# Single-residue substitutions in a three-helix minibinder against a DUF309 domain-containing protein

## Sequences and binding site

The target was a DUF309 domain-containing protein from Alphaproteobacteria; the sequence shown may be one domain of it.

Target sequence: MSAEALAMSPAFIAGTDFFENGFFWEAHEVWEAVWMACPPNSAEHRFVQALIQLANAELKLAMDKPHAAMRLCAIAEGHLSEAALSGRKDVLGVSVSWLEGAIGQCRDRATKPARSAL

The binder was a minibinder of 82 residues.

Starting binder sequence: MTYPEKVQARLARLKKLLAKMPPEAREEVVKILIARAKRALAAMGPGADPDDRYFLEASLKFFQEVLVVVKEMVREERARNQ

Backbone model:
Amino acid sequence: MSAEALAMSPAFIAGTDFFENGFFWEAHEVWEAVWMACPPNSAEHRFVQALIQLANAELKLAMDKPHAAMRLCAIAEGHLSEAALSGRKDVLGVSVSWLEGAIGQCRDRATKPARSAL
Amino acid sequence: MTYPEKVQARLARLKKLLAKMPPEAREEVVKILIARAKRALAAMGPGADPDDRYFLEASLKFFQEVLVVVKEMVREERARNQ
């Protein structure tokens, strides 16, 4: 499937909407469908892997599993680095720097102690 | 909030999100979620965690109901726009 068609696909767009609205399992699942349609070893394939692992990390944080979330953020960063090797600033219409920031924010939340009773 | 109220609140949030998609995309997206839940259930072996099975069964039932809602949502929108 072409990069333009993937970027405009309902599954890809829905994944972004789900992610931004806290539906992390749903984002993970529809982005996996996109990932299966990506050309193997493409920047798109690796970029969508990074999105998938970010959604998974956010899900683990929501489940109060910060160690798992941190490991998933590291995996997401690795995939993103591979996607960015060509020097592209955007993949599938999404900014590499935005995804770097989103992964970093997730990791930062995973390292913070729970608010006291708190 | 009670469990039924939490489910209804989640459904309401999801309906709003789906309504922002083009009508033809809503059904496609929900069908992807249904298919993936079914595949995960079919792949479960006898040693699978019962909580994981329960989650997937509940999710499948939920999104099958969402599919009905999406089809009605589109039908009503088309009737208003005729």

All structures and all effects described here were computed with a predictive model; nothing was measured in the laboratory.

The site on the target was mostly helical and had two characters. One part was greasy, built from Pro10, Ala14, Phe18, Phe23, Trp25 and Val30. The other was acidic, with Asp17, Glu26, Glu29 and Glu32 lying among or beside the hydrophobic residues.

The starting binder met this surface with three helices. On helix 1, Arg10 lay against the target's Phe23 and formed a salt bridge with Glu26, while Arg13 covered Phe23 and hydrogen-bonded to the backbone of Asn21. Leu14 and Leu17 filled the space around Phe18 and Phe23. On helix 2, Ala25, Glu28 and Val29 met Pro10, Ile32 and Leu33 met Val30, and Arg36 formed salt bridges with Glu29 and Glu32. On helix 3, Phe55 and Phe63 both rested against Trp25. In each round below, one substitution was made in the best design so far and compared with it.

## Round 1: L17P

The takeaway for L17P was that predicted binding deteriorated sharply, and the starting design was kept. Leu17 sat in the middle of helix 1, touching the target's Asp17, Phe18, Asn21 and Phe23. With Pro17 the model could not settle on a trustworthy placement, so no replacement contacts could be read. Proline is poorly tolerated inside helices, and a disturbed helix 1 is a likely reason for the loss.

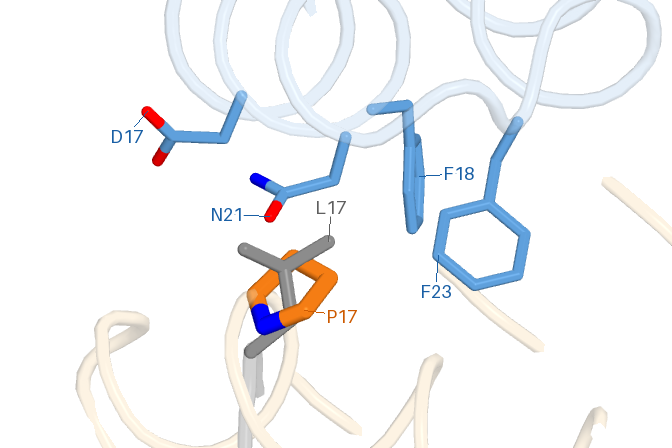
Close-up of L17P with the old side chain in gray, the new one in orange, and target residues Asp17, Phe18, Asn21 and Phe23 in blue. Dashes in these pictures mark polar contacts in a single prediction; only those that persist from model to model count as bonds in the text.

## Round 2: L17M

With L17M in place, recognition of the target was predicted to deteriorate, so Leu17 stayed. Met17 touched the same four target residues as leucine had: Asp17, Phe18, Asn21 and Phe23. Both side chains are hydrophobic, and the contacts did not explain why methionine fared worse.

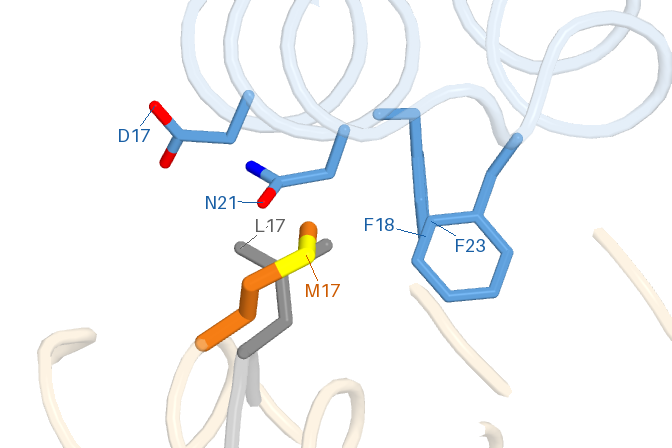
Close-up of L17M beside target residues Asp17, Phe18, Asn21 and Phe23.

## Round 3: E28H

Grafting E28H onto the best design so far loosened its predicted grip on the target, and the substitution was dropped. Glu28, near the start of helix 2, had rested against the target's Pro10. His28 made no lasting contact with the target. The lost contact may have contributed, although a single touch on one proline is a modest thing to lose.

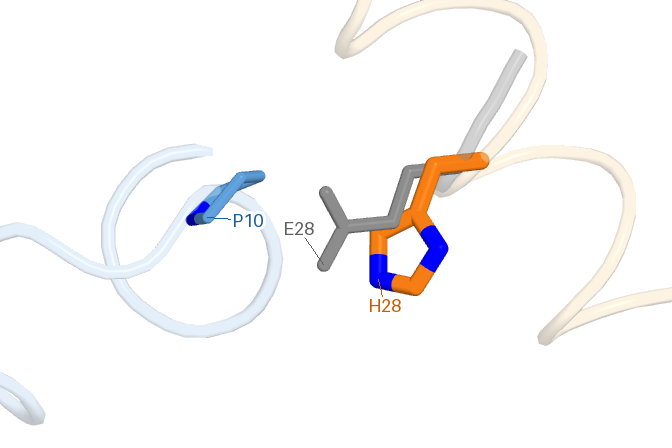
Close-up of E28H beside target residue Pro10.

## Round 4: R36V

The effect of R36V on target engagement was a predicted reduction relative to the best design so far, and Arg36 was retained. Arg36, on helix 2, had bridged two acidic target residues, Glu29 and Glu32. Val36 still lay against Glu29 but lost Glu32 and both salt bridges. An uncharged side chain cannot pair with these acids, which probably accounts for the weaker prediction.

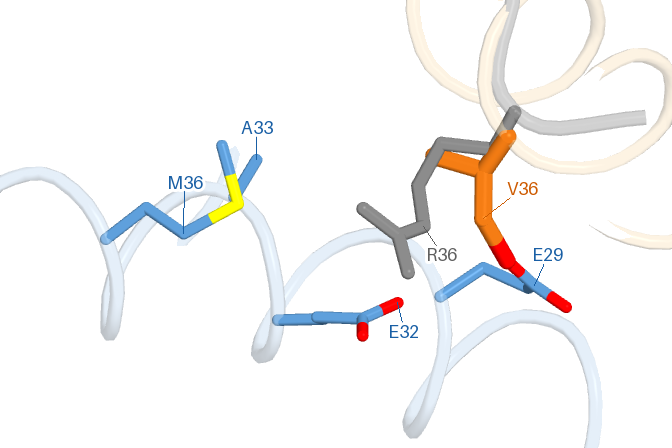
Close-up of R36V beside target residues Glu29, Glu32, Ala33 and Met36.

## Round 5: R39M

R39M was flagged as a possible affinity gain: the model ranked it better, and it was carried forward. Arg39 lay further along helix 2, where it made only marginal contact with the target's Met36. Met39 made no steady contact at all. The improvement therefore did not come from any visible new interaction, and its cause remained open.

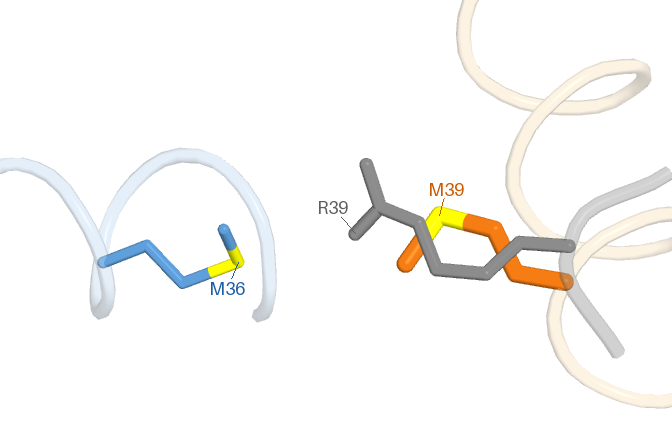
Close-up of R39M beside target residue Met36.

## Round 6: E28R

The takeaway for E28R, now tested alongside Met39, was that predicted binding deteriorated; Glu28 stayed. Arg28 lost the contact with the target's Pro10. Neighboring Val29 also let go of Pro10 and Ala14, and Ile32 let go of Val30. Gains elsewhere, including a salt bridge from the binder's Lys20 to the target's Asp17, did not make up for this. The long, charged arginine may have fitted poorly beside this hydrophobic patch.

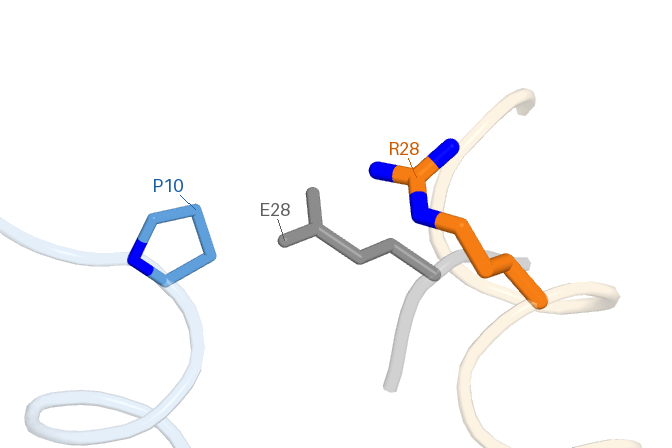
Close-up of E28R beside target residue Pro10.

## Round 7: R10S

With R10S, recognition of the target was predicted to deteriorate severely, and the substitution was rejected. Arg10, near the start of helix 1, had covered the target's Phe23 and paired with Glu26. Ser10 was left with only a glancing touch on Phe23 and no salt bridge. Serine is short and uncharged, so the loss of both reach and charge is a plausible reason.

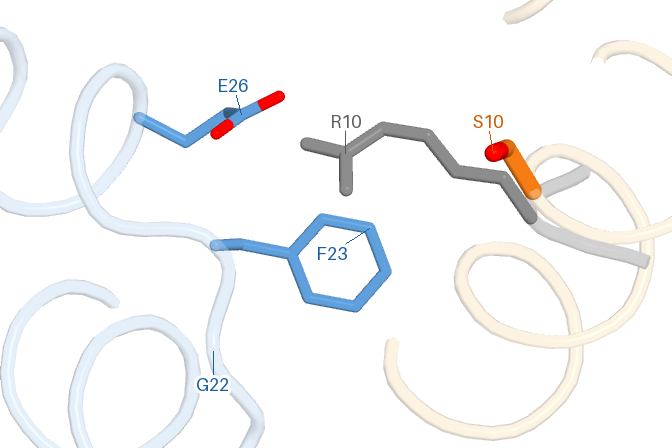
Close-up of R10S beside target residues Gly22, Phe23 and Glu26.

## Round 8: L14Y

Grafting L14Y onto the best design so far loosened its predicted hold on the target, and Leu14 was kept. Leu14, on helix 1, had nestled against Phe18 and Phe23. Tyr14 kept both, and added contact and a hydrogen bond with Glu26, while the binder's Ser59 lost its contact with Trp25. More local contacts thus came with a worse prediction. Tyrosine's greater bulk may have been hard to accommodate here.

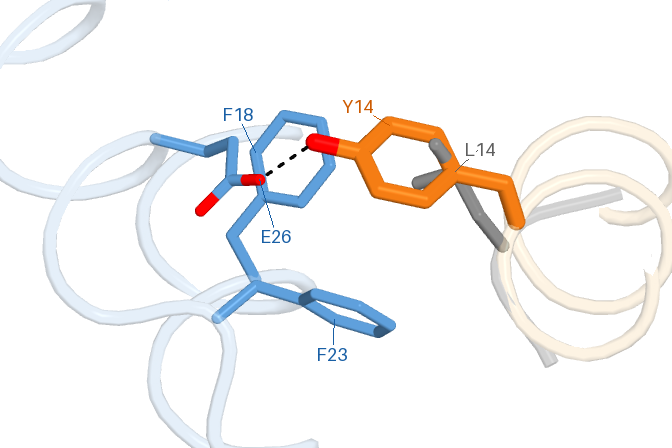
Close-up of L14Y beside target residues Phe18, Phe23 and Glu26.

## Round 9: F63Y

The effect of F63Y on target engagement was predicted to be negligible, leaving it comparable to the best design so far; Phe63 was retained. Phe63, on helix 3, had lain against Trp25 and Glu26. Tyr63 preserved both contacts and added a hydrogen bond to Glu26. The two side chains share an aromatic ring, which probably explains why the swap was tolerated, but the extra hydrogen bond brought no predicted benefit.

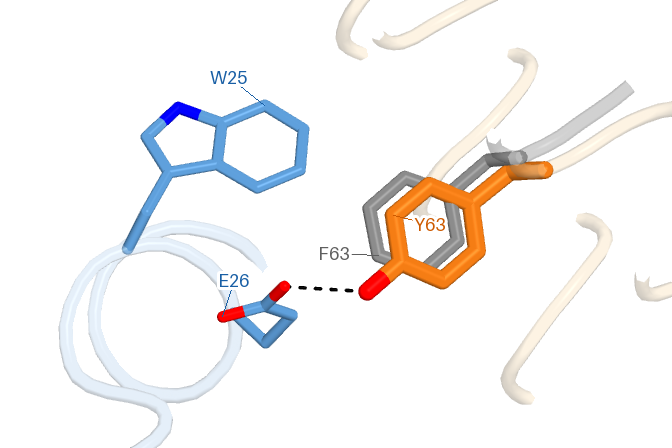
Close-up of F63Y beside target residues Trp25 and Glu26.

## Round 10: L17E

L17E was flagged as a possible affinity loss, and a large one by the model's ranking; Leu17 stayed. Glu17 kept Asn21, to which it also hydrogen-bonded, and Phe23, but it lost Phe18 and placed a negative charge close to the target's Asp17. Lys20 gained a salt bridge with Asp17 and Met21 a contact with Phe18, without rescuing the design. Repulsion between like charges is the likeliest reason.

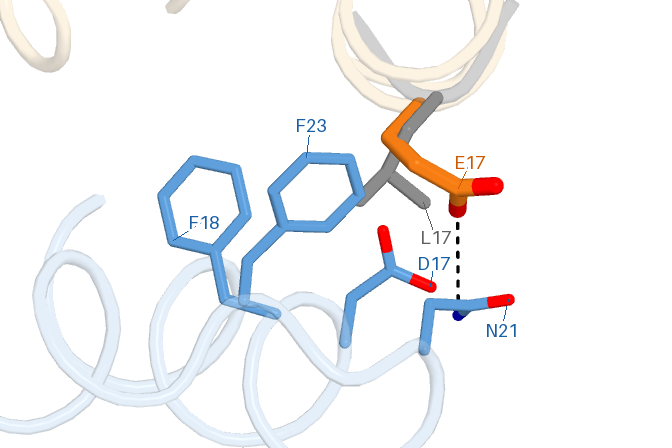
Close-up of L17E beside target residues Asp17, Phe18, Asn21 and Phe23.

## Round 11: D49S

The takeaway for D49S was that predicted binding improved, and the substitution was carried forward with R39M. Position 49 lay in a loop, and neither aspartate nor serine touched the target steadily. The one recorded change in contacts was a loss, of Leu56 from Trp25, so the interface did not explain the gain.

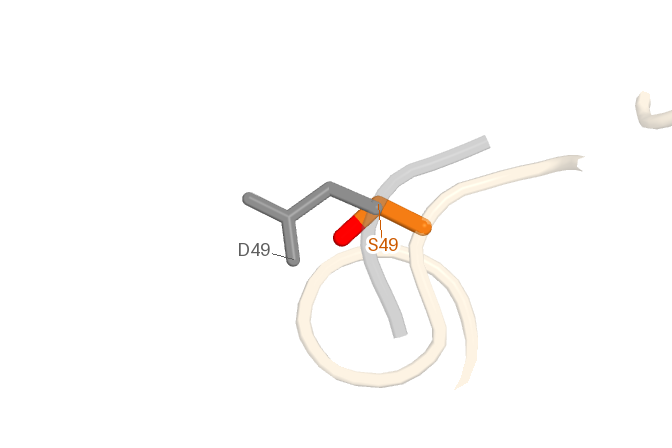
Close-up of D49S, with no target residue near enough to be drawn.

## Round 12: R10S

With R10S made again, this time alongside Met39 and Ser49, recognition of the target was once more predicted to deteriorate severely. Arg10 was kept. Ser10 again lost the salt bridge with Glu26 and all but a slight touch on Phe23. Arg36 regained a salt bridge with Glu32, which did not compensate. The same penalty in two backgrounds strengthens the inference that this spot needs a long, positively charged side chain.

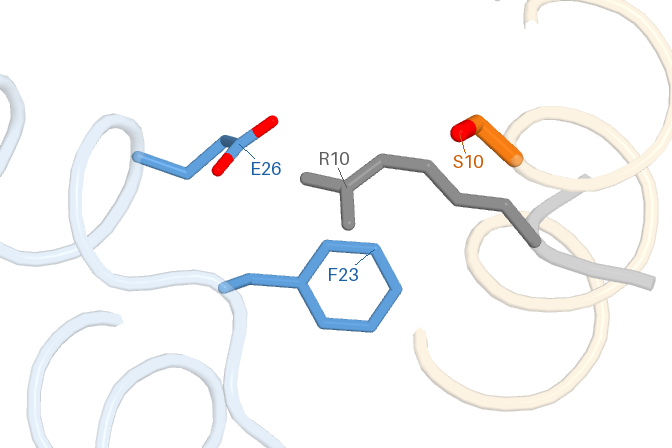
Close-up of R10S beside target residues Phe23 and Glu26.

## Round 13: E28T

Grafting E28T onto the best design so far left its predicted grip on the target essentially unchanged, and Glu28 was retained. Thr28, like His28 and Arg28 before it, had no steady contact with Pro10. Losing that contact therefore cannot by itself account for the two earlier declines. Threonine is smaller than either, which may be why it was tolerated.

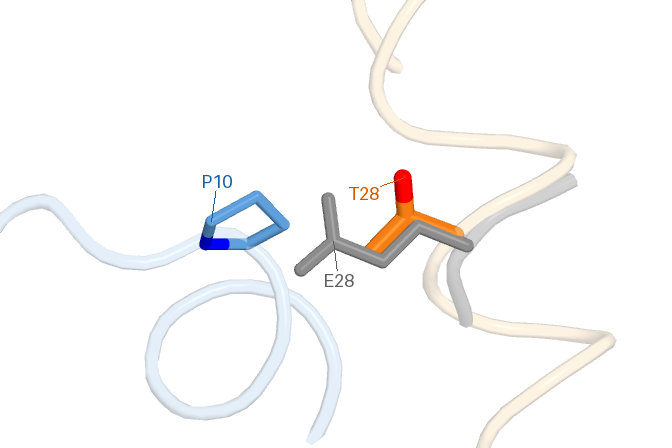
Close-up of E28T beside target residue Pro10.

## Round 14: E76R

The effect of E76R on target engagement was a large predicted improvement relative to the best design so far, and it was carried forward. Position 76, late in helix 3, touched the target neither before nor after. Elsewhere, Leu14 gained Glu26, Leu18 gained Phe18 and Leu56 regained Trp25, while Arg13 lost its hydrogen bond to the backbone of Asn21 and Phe63 lost Glu26. Exchanging a negative charge for a positive one may suit an acidic site even at a distance, but the contacts do not establish this.

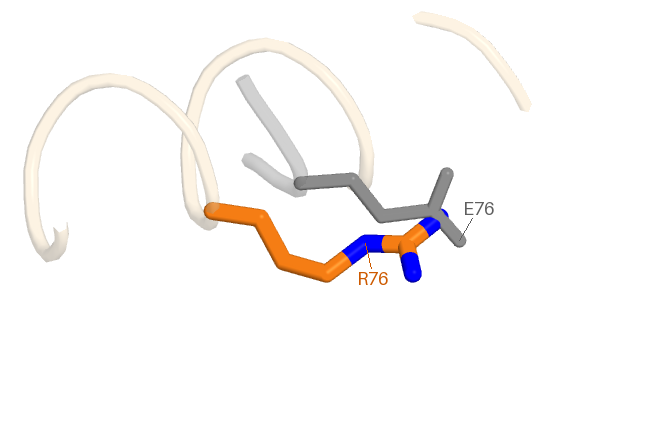
Close-up of E76R with the old binder laid onto the new pose, and no target residue near enough to be drawn.

## Round 15: R13L

R13L was flagged as a possible affinity loss, again a large one in the prediction, and Arg13 stayed. Arg13 had lain against Phe23; Leu13 kept that contact and added Asn21. Around it, however, Leu14 lost Glu26, and both Leu17 and Leu18 lost Phe18. New salt bridges from Lys20 to Asp17 and from Arg36 to Glu32 did not offset the decline. Removing a positive charge from a helix facing an acidic surface may have contributed.

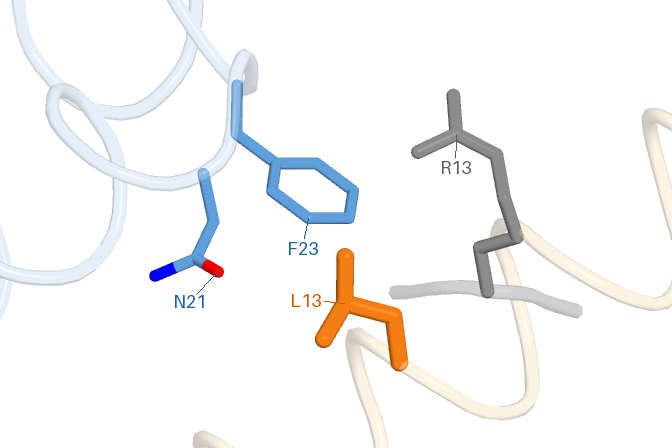
Close-up of R13L beside target residues Asn21 and Phe23.

## Round 16: L17S

The takeaway for L17S was that predicted binding held steady, and Leu17 was kept. Ser17 merely grazed Asn21 and Phe23 and lost Asp17 and Phe18, so a clear decline might have been expected. The contacts did not explain its absence. Unlike the earlier substitutions at this position, this one was tested with Arg76 present, which may matter.

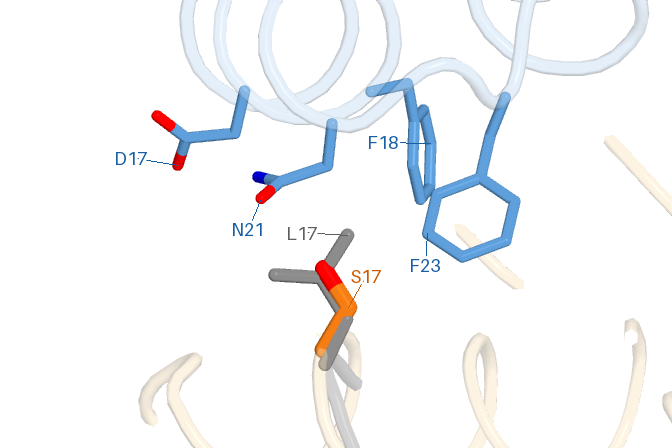
Close-up of L17S beside target residues Asp17, Phe18, Asn21 and Phe23.

## Final design

The overall best was the starting design with R39M, D49S and E76R, predicted to be far better than the start.

Final binder sequence: MTYPEKVQARLARLKKLLAKMPPEAREEVVKILIARAKMALAAMGPGASPDDRYFLEASLKFFQEVLVVVKEMVRRERARNQ

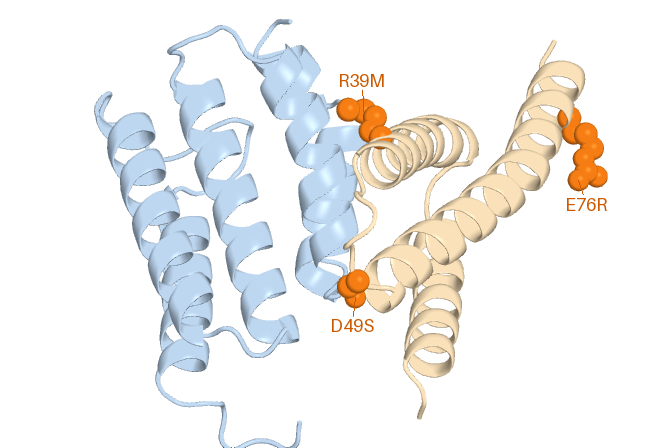
The whole final complex, with the target in pale blue, the binder in pale orange, and the side chains that differ from the start as orange spheres.

## What this target wants from a binder

The predictions favor a binder that matches both characters of the site. Against the acidic residues they favor arginine. Arg10, facing Phe23 and Glu26, was the most firmly supported, since serine was heavily penalized twice. Arg36, facing Glu29 and Glu32, should also keep its charge, and Arg13 should not give way to leucine, even though leucine held its contact with Phe23.

Against the greasy patch they favor compact hydrophobic side chains on helices 1 and 2 and aromatic ones on helix 3. Leucine outranked tyrosine at position 14, and either phenylalanine or tyrosine served at position 63 against Trp25. Ala25, Val29, Ile32, Leu33 and Phe55 also lined the final interface but were never varied, so their importance is only presumed.

Position 17 calls for caution. Proline and glutamate are best avoided there and methionine ranked below leucine, yet serine matched leucine in the final background, so a strict need for leucine was not shown. At position 28, glutamate and threonine were equivalent, whereas histidine and arginine were worse; contact with Pro10 appears dispensable.

Finally, all three improvements came at positions with little or no direct contact with the target. Residues outside the interface are therefore worth varying, although the contacts do not reveal why these changes helped. Nor do added contacts guarantee a gain, as L14Y and R13L showed.